The binder, a nanobody, covers a patch of strands and loops on a DUF3006 domain-containing protein. The patch offers exposed backbone and a few hydrophobic side chains, bordered by acidic residues. All structures here are computer models, and every effect on binding is predicted from them rather than measured.

Target: MPIYTLDRIVDGKIAVLLLREEESIETTLSIDELPSKAKEGDLLKLTFTKNEQVANVNILKKDTDAAIKKATSLLEKIKKKNHPTNL

Starting nanobody: QVQLVESGGGLVQAGGSLTLSCVASGRPISLYNIGWFRQAPGKEREFVAAIRGVDGTTNYADSVKGRFTISRDDAKNTVYLQMNSLKPEETAVYYCAARRGYRGVTTGDGYLYWGQGTQVTVSS

This is the structural model for those sequences.
Amino acid sequence: MPIYTLDRIVDGKIAVLLLREEESIETTLSIDELPSKAKEGDLLKLTFTKNEQVANVNILKKDTDAAIKKATSLLEKIKKKNHPTNL
Amino acid sequence: QVQLVESGGGLVQAGGSLTLSCVASGRPISLYNIGWFRQAPGKEREFVAAIRGVDGTTNYADSVKGRFTISRDDAKNTVYLQMNSLKPEETAVYYCAARRGYRGVTTGDGYLYWGQGTQVTVSS
């Protein structure tokens, strides 16, 4: 399930979401399609139907985000130990 | 969901000007990236111009840069294509289309909502 960052809310009406995996990819939601507690900076799990209707939106909890960051950081440490100066 | 209706097509002499309109209903255009595409007889549909609903950023095919201008009026929920210095090879059916969000727009991929088109004919 793709994860988006809630980058900004424009004019209190339109939320701009950036795909965490590739931030050049954006999607938009009206604010009535967001969970009411969503705010700028939140991570959201988001799916669309084939007709671009919002199917599911969930705010990721901070402890889940922290776990993802820890796993990513550990993977980077492993990569650095494996030939970090190899040309 | 969003419905799109083009208008403003017609017959114009080479070097002339024409303004196309794309009226949206059902959803605000600020939610979408709105693009213009065209298809000449016997050719594949091609990208012309797009405008990002959220901030008005525009993108143009190289063949129309400097001659065509895309714009919007949020109060009328309408996107415009001003076409200047028209050439006979720009004779085509022009379509407006909408997609949610933005992906560095270069093709019709991901545009899910399409109008039925308006004919533009440029005589030599």

Residues are numbered sequentially along each chain, not by an antibody scheme, and replacements are always in the binder. At the outset, its CDR1 and CDR3 loops hydrogen-bond to target Thr28, CDR3 reaches target Asn51 and Glu52, and CDR2 lies against target Val10, Val16 and Glu26.

The first mutant has phenylalanine in place of Leu31, threonine in place of Val54, lysine in place of Arg100 and valine in place of Leu112. Predicted affinity decreases, and no reliable pose emerges. Leu31 originally packs against target Ile14, Thr28 and Leu29, while Arg100 pairs with target Glu33 and hydrogen-bonds to target backbone. Lysine keeps the charge with fewer hydrogen-bond donors, though any of the replacements could be responsible.

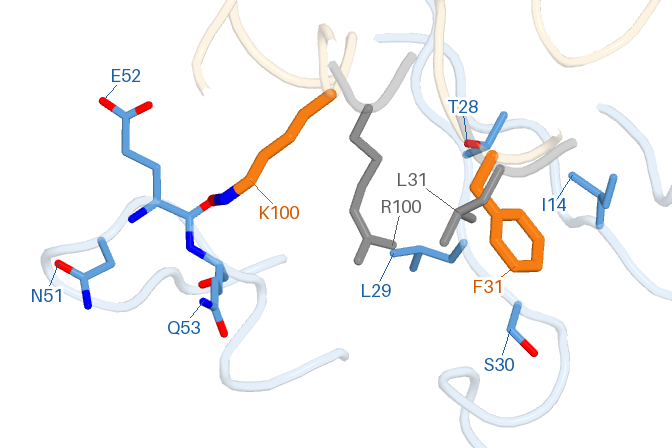
Lysine at 100 and phenylalanine at 31 near target Ile14, Thr28 and Glu52, with old side chains gray, new ones orange and target residues blue. Throughout, dashed lines are the polar contacts of just the one model drawn; some don't hold up in repeat predictions, and the text doesn't count them.

Serine in place of Arg99, with alanine in place of Thr107, is predicted to destabilize the complex. Arg99 only grazes target Glu52, Thr107 has no lasting contact, and the mutant's placement is uncertain, so contacts explain little. Losing a positive charge near an acidic surface may matter.

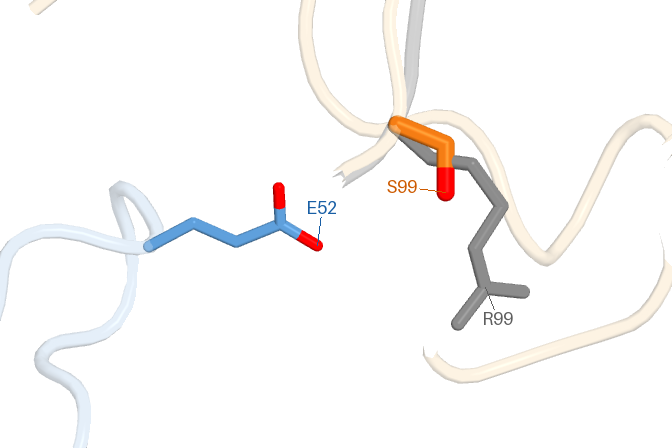
Serine in place of Arg99, beside target Glu52.

Combining glutamate in place of Asp55, threonine in place of Arg99, serine in place of Gly101 and asparagine in place of Tyr113 is predicted to diminish binding. Gly101 normally makes a backbone hydrogen bond to target Thr28, and Tyr113 bonds to the backbone of target Asn51. Without a dependable model, the fate of these bonds is unknown.

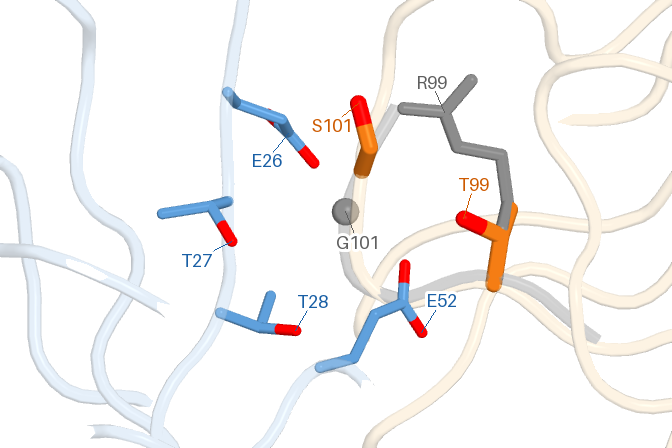
Serine at 101 and threonine at 99, overlaid on the earlier pose near target Thr28 and Glu52.

With tryptophan in place of Arg52, arginine in place of Val54, asparagine in place of Arg100 and histidine in place of Leu112, predicted affinity falls. The pose is unresolved, but the replacements remove the partners of target Glu26 and Glu33, and put a charge where valine meets target Val10 and Val16.

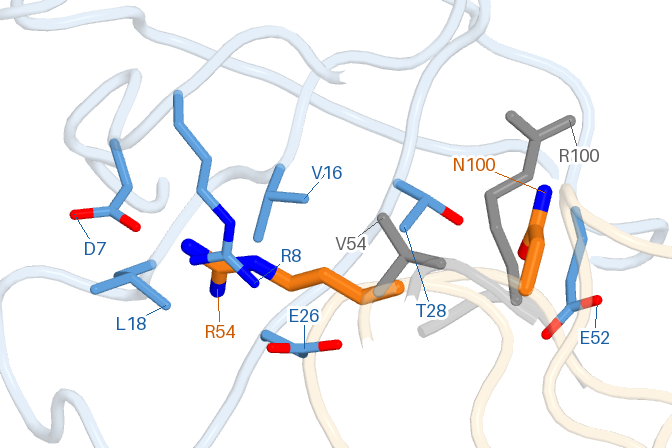
Asparagine at 100 and arginine at 54, overlaid on the earlier pose near target Arg8, Val16 and Thr28.

Serine in place of Gly110 and leucine in place of Tyr113 are together predicted to stabilize the complex, making this the best design so far. Ser110 has no steady contact. Leu113 trades tyrosine's hydrogen bond for packing against target Asn51 and Glu52, while Leu112 leaves Asn51. New salt bridges join Arg27 to target Asp32 and Arg99 to target Glu52, so the gain may be partly indirect.

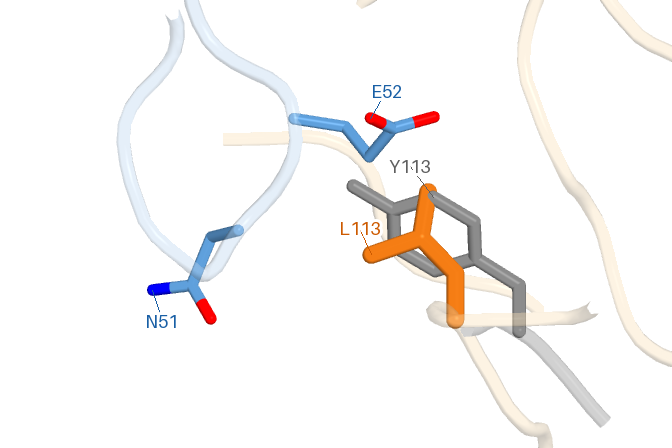
Leucine in place of Tyr113, beside target Asn51 and Glu52.

On this background, leucine in place of Gly101 plus isoleucine in place of Tyr102 lowers predicted affinity. The original residues hydrogen-bond through their backbone to target Thr28 and Glu26, respectively. The mutant cannot be placed with confidence; a side chain at 101 may crowd this close approach.

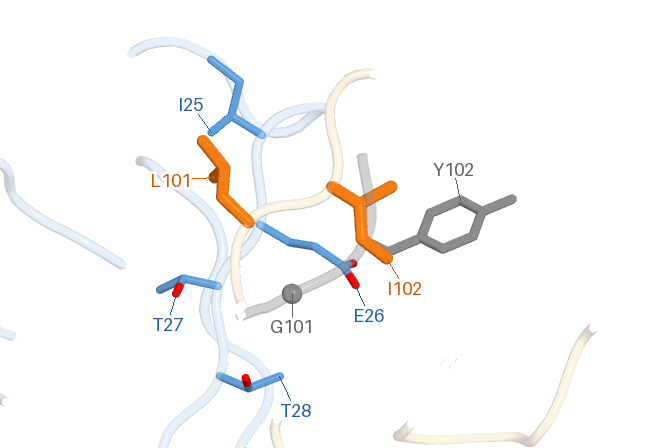
Leucine at 101 and isoleucine at 102, overlaid on the earlier pose along target Ile25 to Thr28.

Tyrosine in place of each of Arg27, Gly101 and Leu113, with tryptophan in place of Tyr102, is predicted to diminish binding sharply. No trustworthy pose results. Arg27's salt bridges to target Asp32 and Glu33 become impossible, and crowding at 101 is again plausible, but the causes cannot be separated.

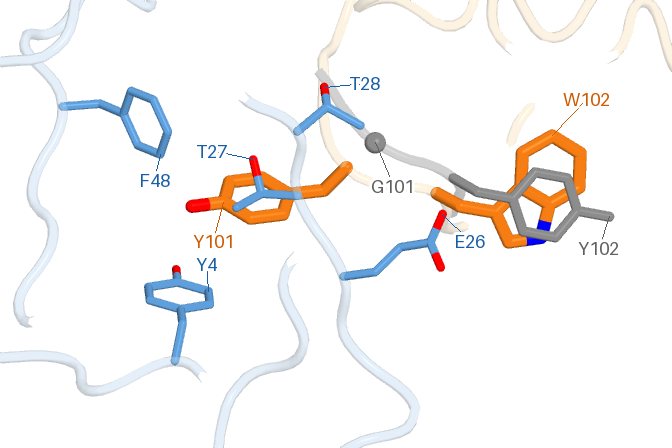
Tyrosine at 101 and tryptophan at 102, overlaid on the earlier pose near target Glu26, Thr28 and Phe48.

Phenylalanine in place of Leu112, on its own, is predicted to destabilize the complex. The ring adds target Asn51 to leucine's contact with Glu52. However, Leu113 loses Asn51, and Glu52 loses both its salt bridge with Arg99 and its packing with Arg100. The larger side chain seems to gain at its neighbors' expense.

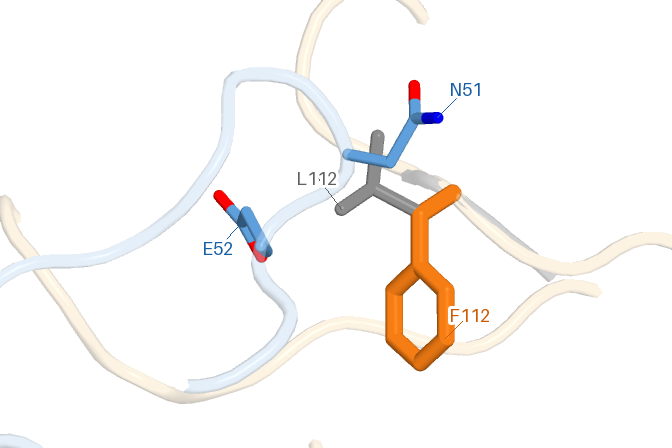
Phenylalanine in place of Leu112 near target Asn51 and Glu52, with the old binder overlaid on the new pose.

With serine in place of Arg27, predicted affinity increases, and this mutant becomes the best design so far. The contacts do not explain why: serine makes no lasting contact, the salt bridges to target Asp32 and Glu33 vanish, and Arg99 loses target Glu52. Exposed salt bridges often contribute little, since water competes for the charges.

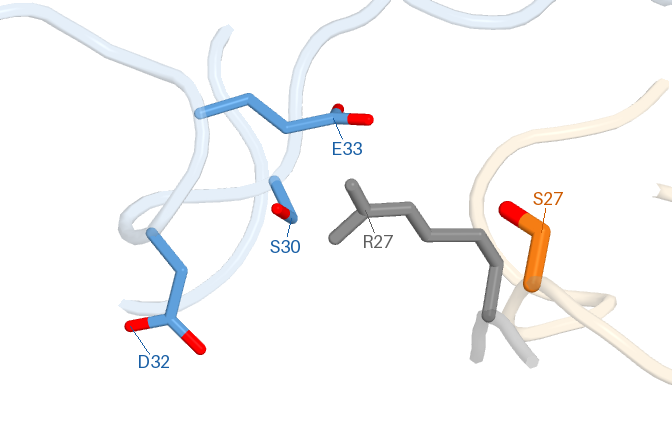
Serine in place of Arg27, near target Ser30, Asp32 and Glu33.

The next mutant has arginine in place of Ser27, tryptophan in place of Tyr102, phenylalanine in place of Leu112 and tyrosine in place of Leu113. The set is predicted to boost binding and is carried forward as the best design so far. Arg27 regains its salt bridges and adds a hydrogen bond to target Ser30. Phe112 and Tyr113 both pack against target Asn51, with the tyrosine also bonding to its backbone. Trp102 only brushes target Glu26, but neighboring Arg103 now forms a salt bridge with target Glu22 and a hydrogen bond with target Ser24. No single replacement can take the credit, and Phe112's earlier result suggests that context matters.

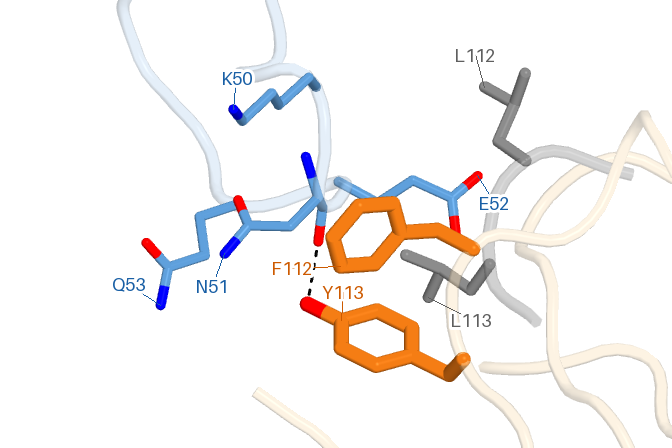
Tyrosine at 113 and phenylalanine at 112, beside target Lys50 to Gln53.

Isoleucine in place of Tyr113 is predicted to destabilize the complex severely, and leaves no credible pose. Isoleucine lacks both the ring and the hydroxyl that tyrosine can offer target Asn51. Since leucine served here earlier, the branching close to isoleucine's backbone, or the changed neighbors, may also matter.

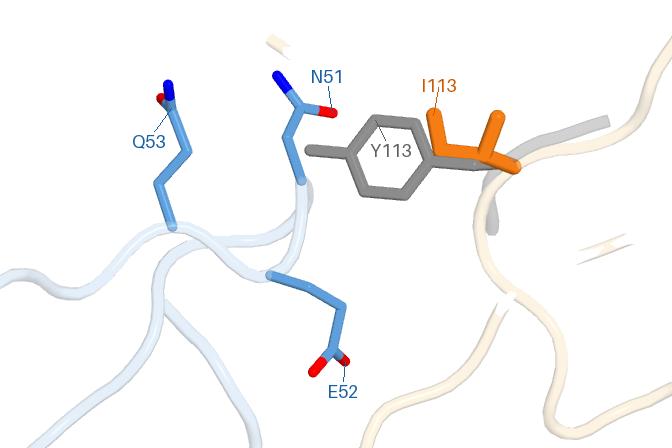
Isoleucine in place of Tyr113, near target Asn51, Glu52 and Gln53.

Predicted affinity decreases with serine in place of Arg52 and tyrosine in place of Phe112. Tyr112 still packs against target Asn51, and Trp102 gains a backbone hydrogen bond to target Glu26. Ser52, however, no longer engages the target. Arginine's salt bridge to Glu26 may be worth more than the cost of sitting near target Arg8, although the added hydroxyl at 112 could contribute.

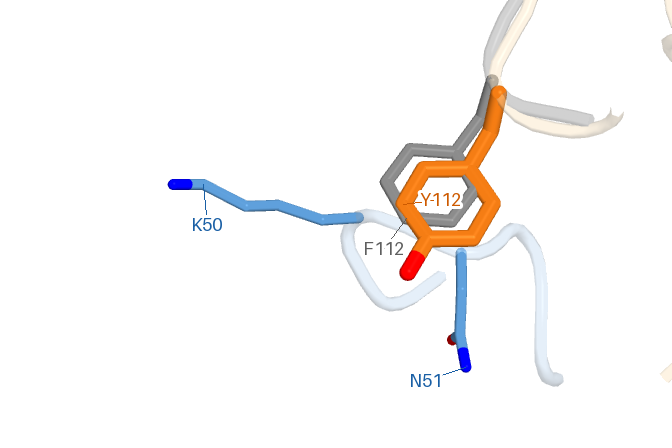
Tyrosine in place of Phe112, beside target Lys50 and Asn51.

Alanine in place of Leu31, paired with asparagine in place of Phe112, is predicted to diminish binding greatly. In the best design so far, Leu31 packs against target Ile14, Thr28, Leu29 and Ser30, and Phe112 against target Asn51. The new pose is uncertain, but both replacements remove nonpolar surface.

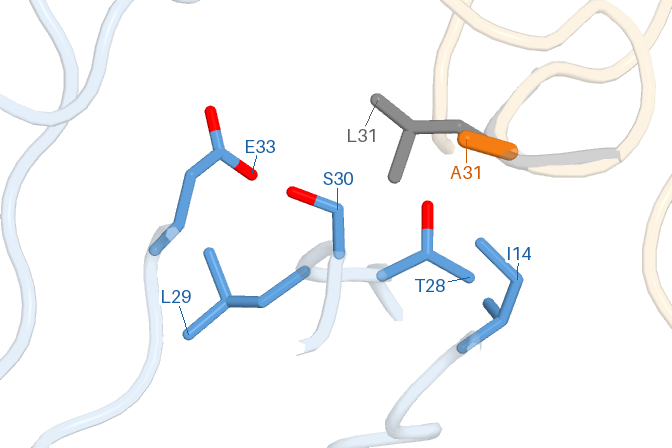
Alanine at 31, overlaid on the earlier pose near target Ile14 and Thr28 to Ser30.

Lysine in place of Leu31, with nothing else changed, brings a large drop in predicted affinity. The model settles on no clear pose. A flexible, charged side chain is probably a poor substitute for compact leucine against target Ile14 and Leu29.

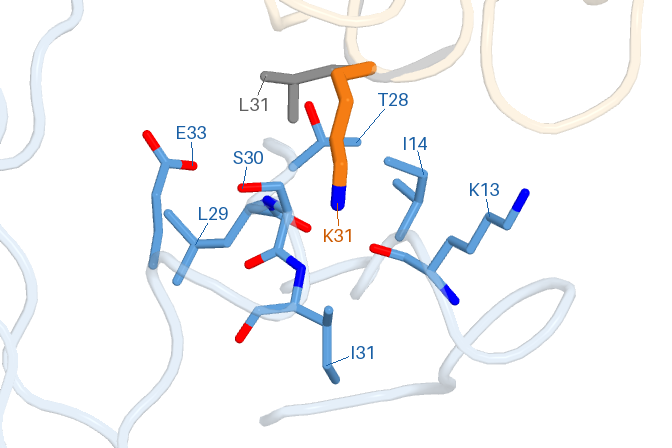
Lysine at 31, overlaid on the earlier pose near target Lys13, Ile14 and Leu29.

Glycine in place of Tyr32 and proline in place of Arg100 are predicted to destabilize the complex strongly, with no convincing pose. Tyr32 has only marginal contact with target Glu52. Arg100 bonds to the backbone of target Thr28 and Glu52, pairs with Glu33 and rests against Phe48. Proline has neither a charge nor a backbone NH, making it the likelier, though unproven, cause.

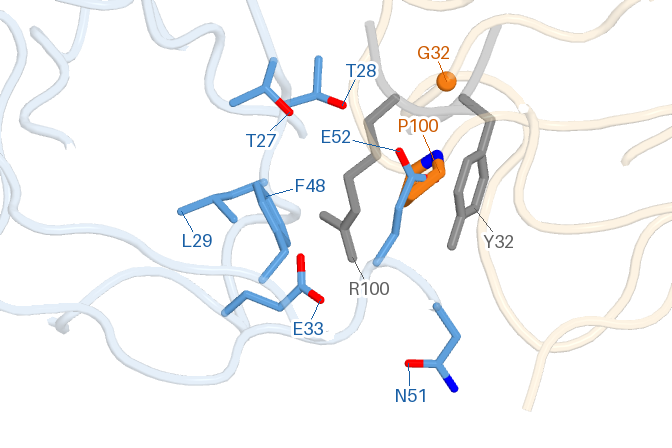
Proline at 100 and glycine at 32, overlaid on the earlier pose near target Thr28, Glu33, Phe48 and Glu52.

Tyrosine in place of both Leu31 and Trp102, arginine in place of Gly104 and serine in place of Thr107 reduce predicted affinity steeply. The mutant's position on the target is unclear. Of the original residues, only Leu31 has substantial contact, so a ring may fit its site poorly, though the CDR3 replacements could also reshape that loop.

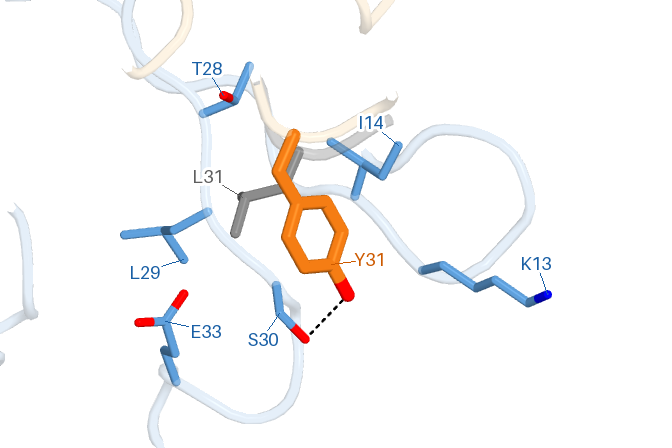
Tyrosine in place of Leu31, near target Ile14, Thr28 and Leu29.

The best design overall differs from the start by Trp102, Ser110 and Phe112, with Arg27 and Tyr113 restored. Its predicted affinity is far higher than the starting nanobody's, and its interface is modelled with moderate confidence.

Final nanobody: QVQLVESGGGLVQAGGSLTLSCVASGRPISLYNIGWFRQAPGKEREFVAAIRGVDGTTNYADSVKGRFTISRDDAKNTVYLQMNSLKPEETAVYYCAARRGWRGVTTGDSYFYWGQGTQVTVSS

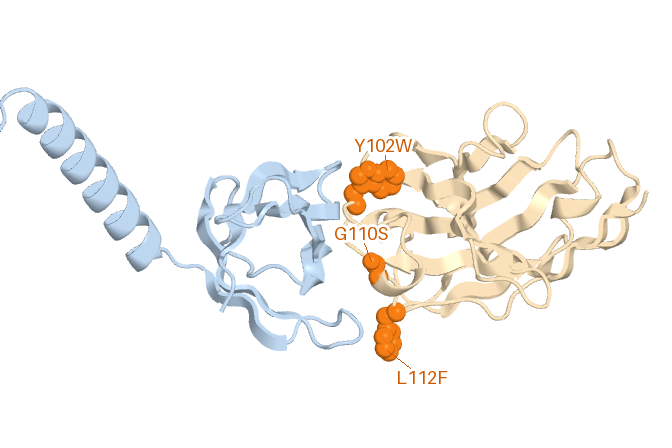
The whole final complex, with the target pale blue, the binder pale orange and side chains that differ from the start as orange spheres.

For this target, the predictions favor leucine at binder position 31 against target Ile14 and Leu29, and arginine at 100 linking target Thr28, Glu33 and Glu52. They favor aromatic residues together at 112 and 113 on target Asn51, with tyrosine supplying the hydrogen bond. Arginines at 52 and 103 complement target Glu26 and Glu22, and valine at 54 covers target Val16, while position 27 accepts either arginine or serine. The clearest replacements to avoid are lysine at 31 and isoleucine at 113. Other replacements at 31, and any at 100 or Gly101, also look unfavorable, though that evidence comes only from mutants with several changes.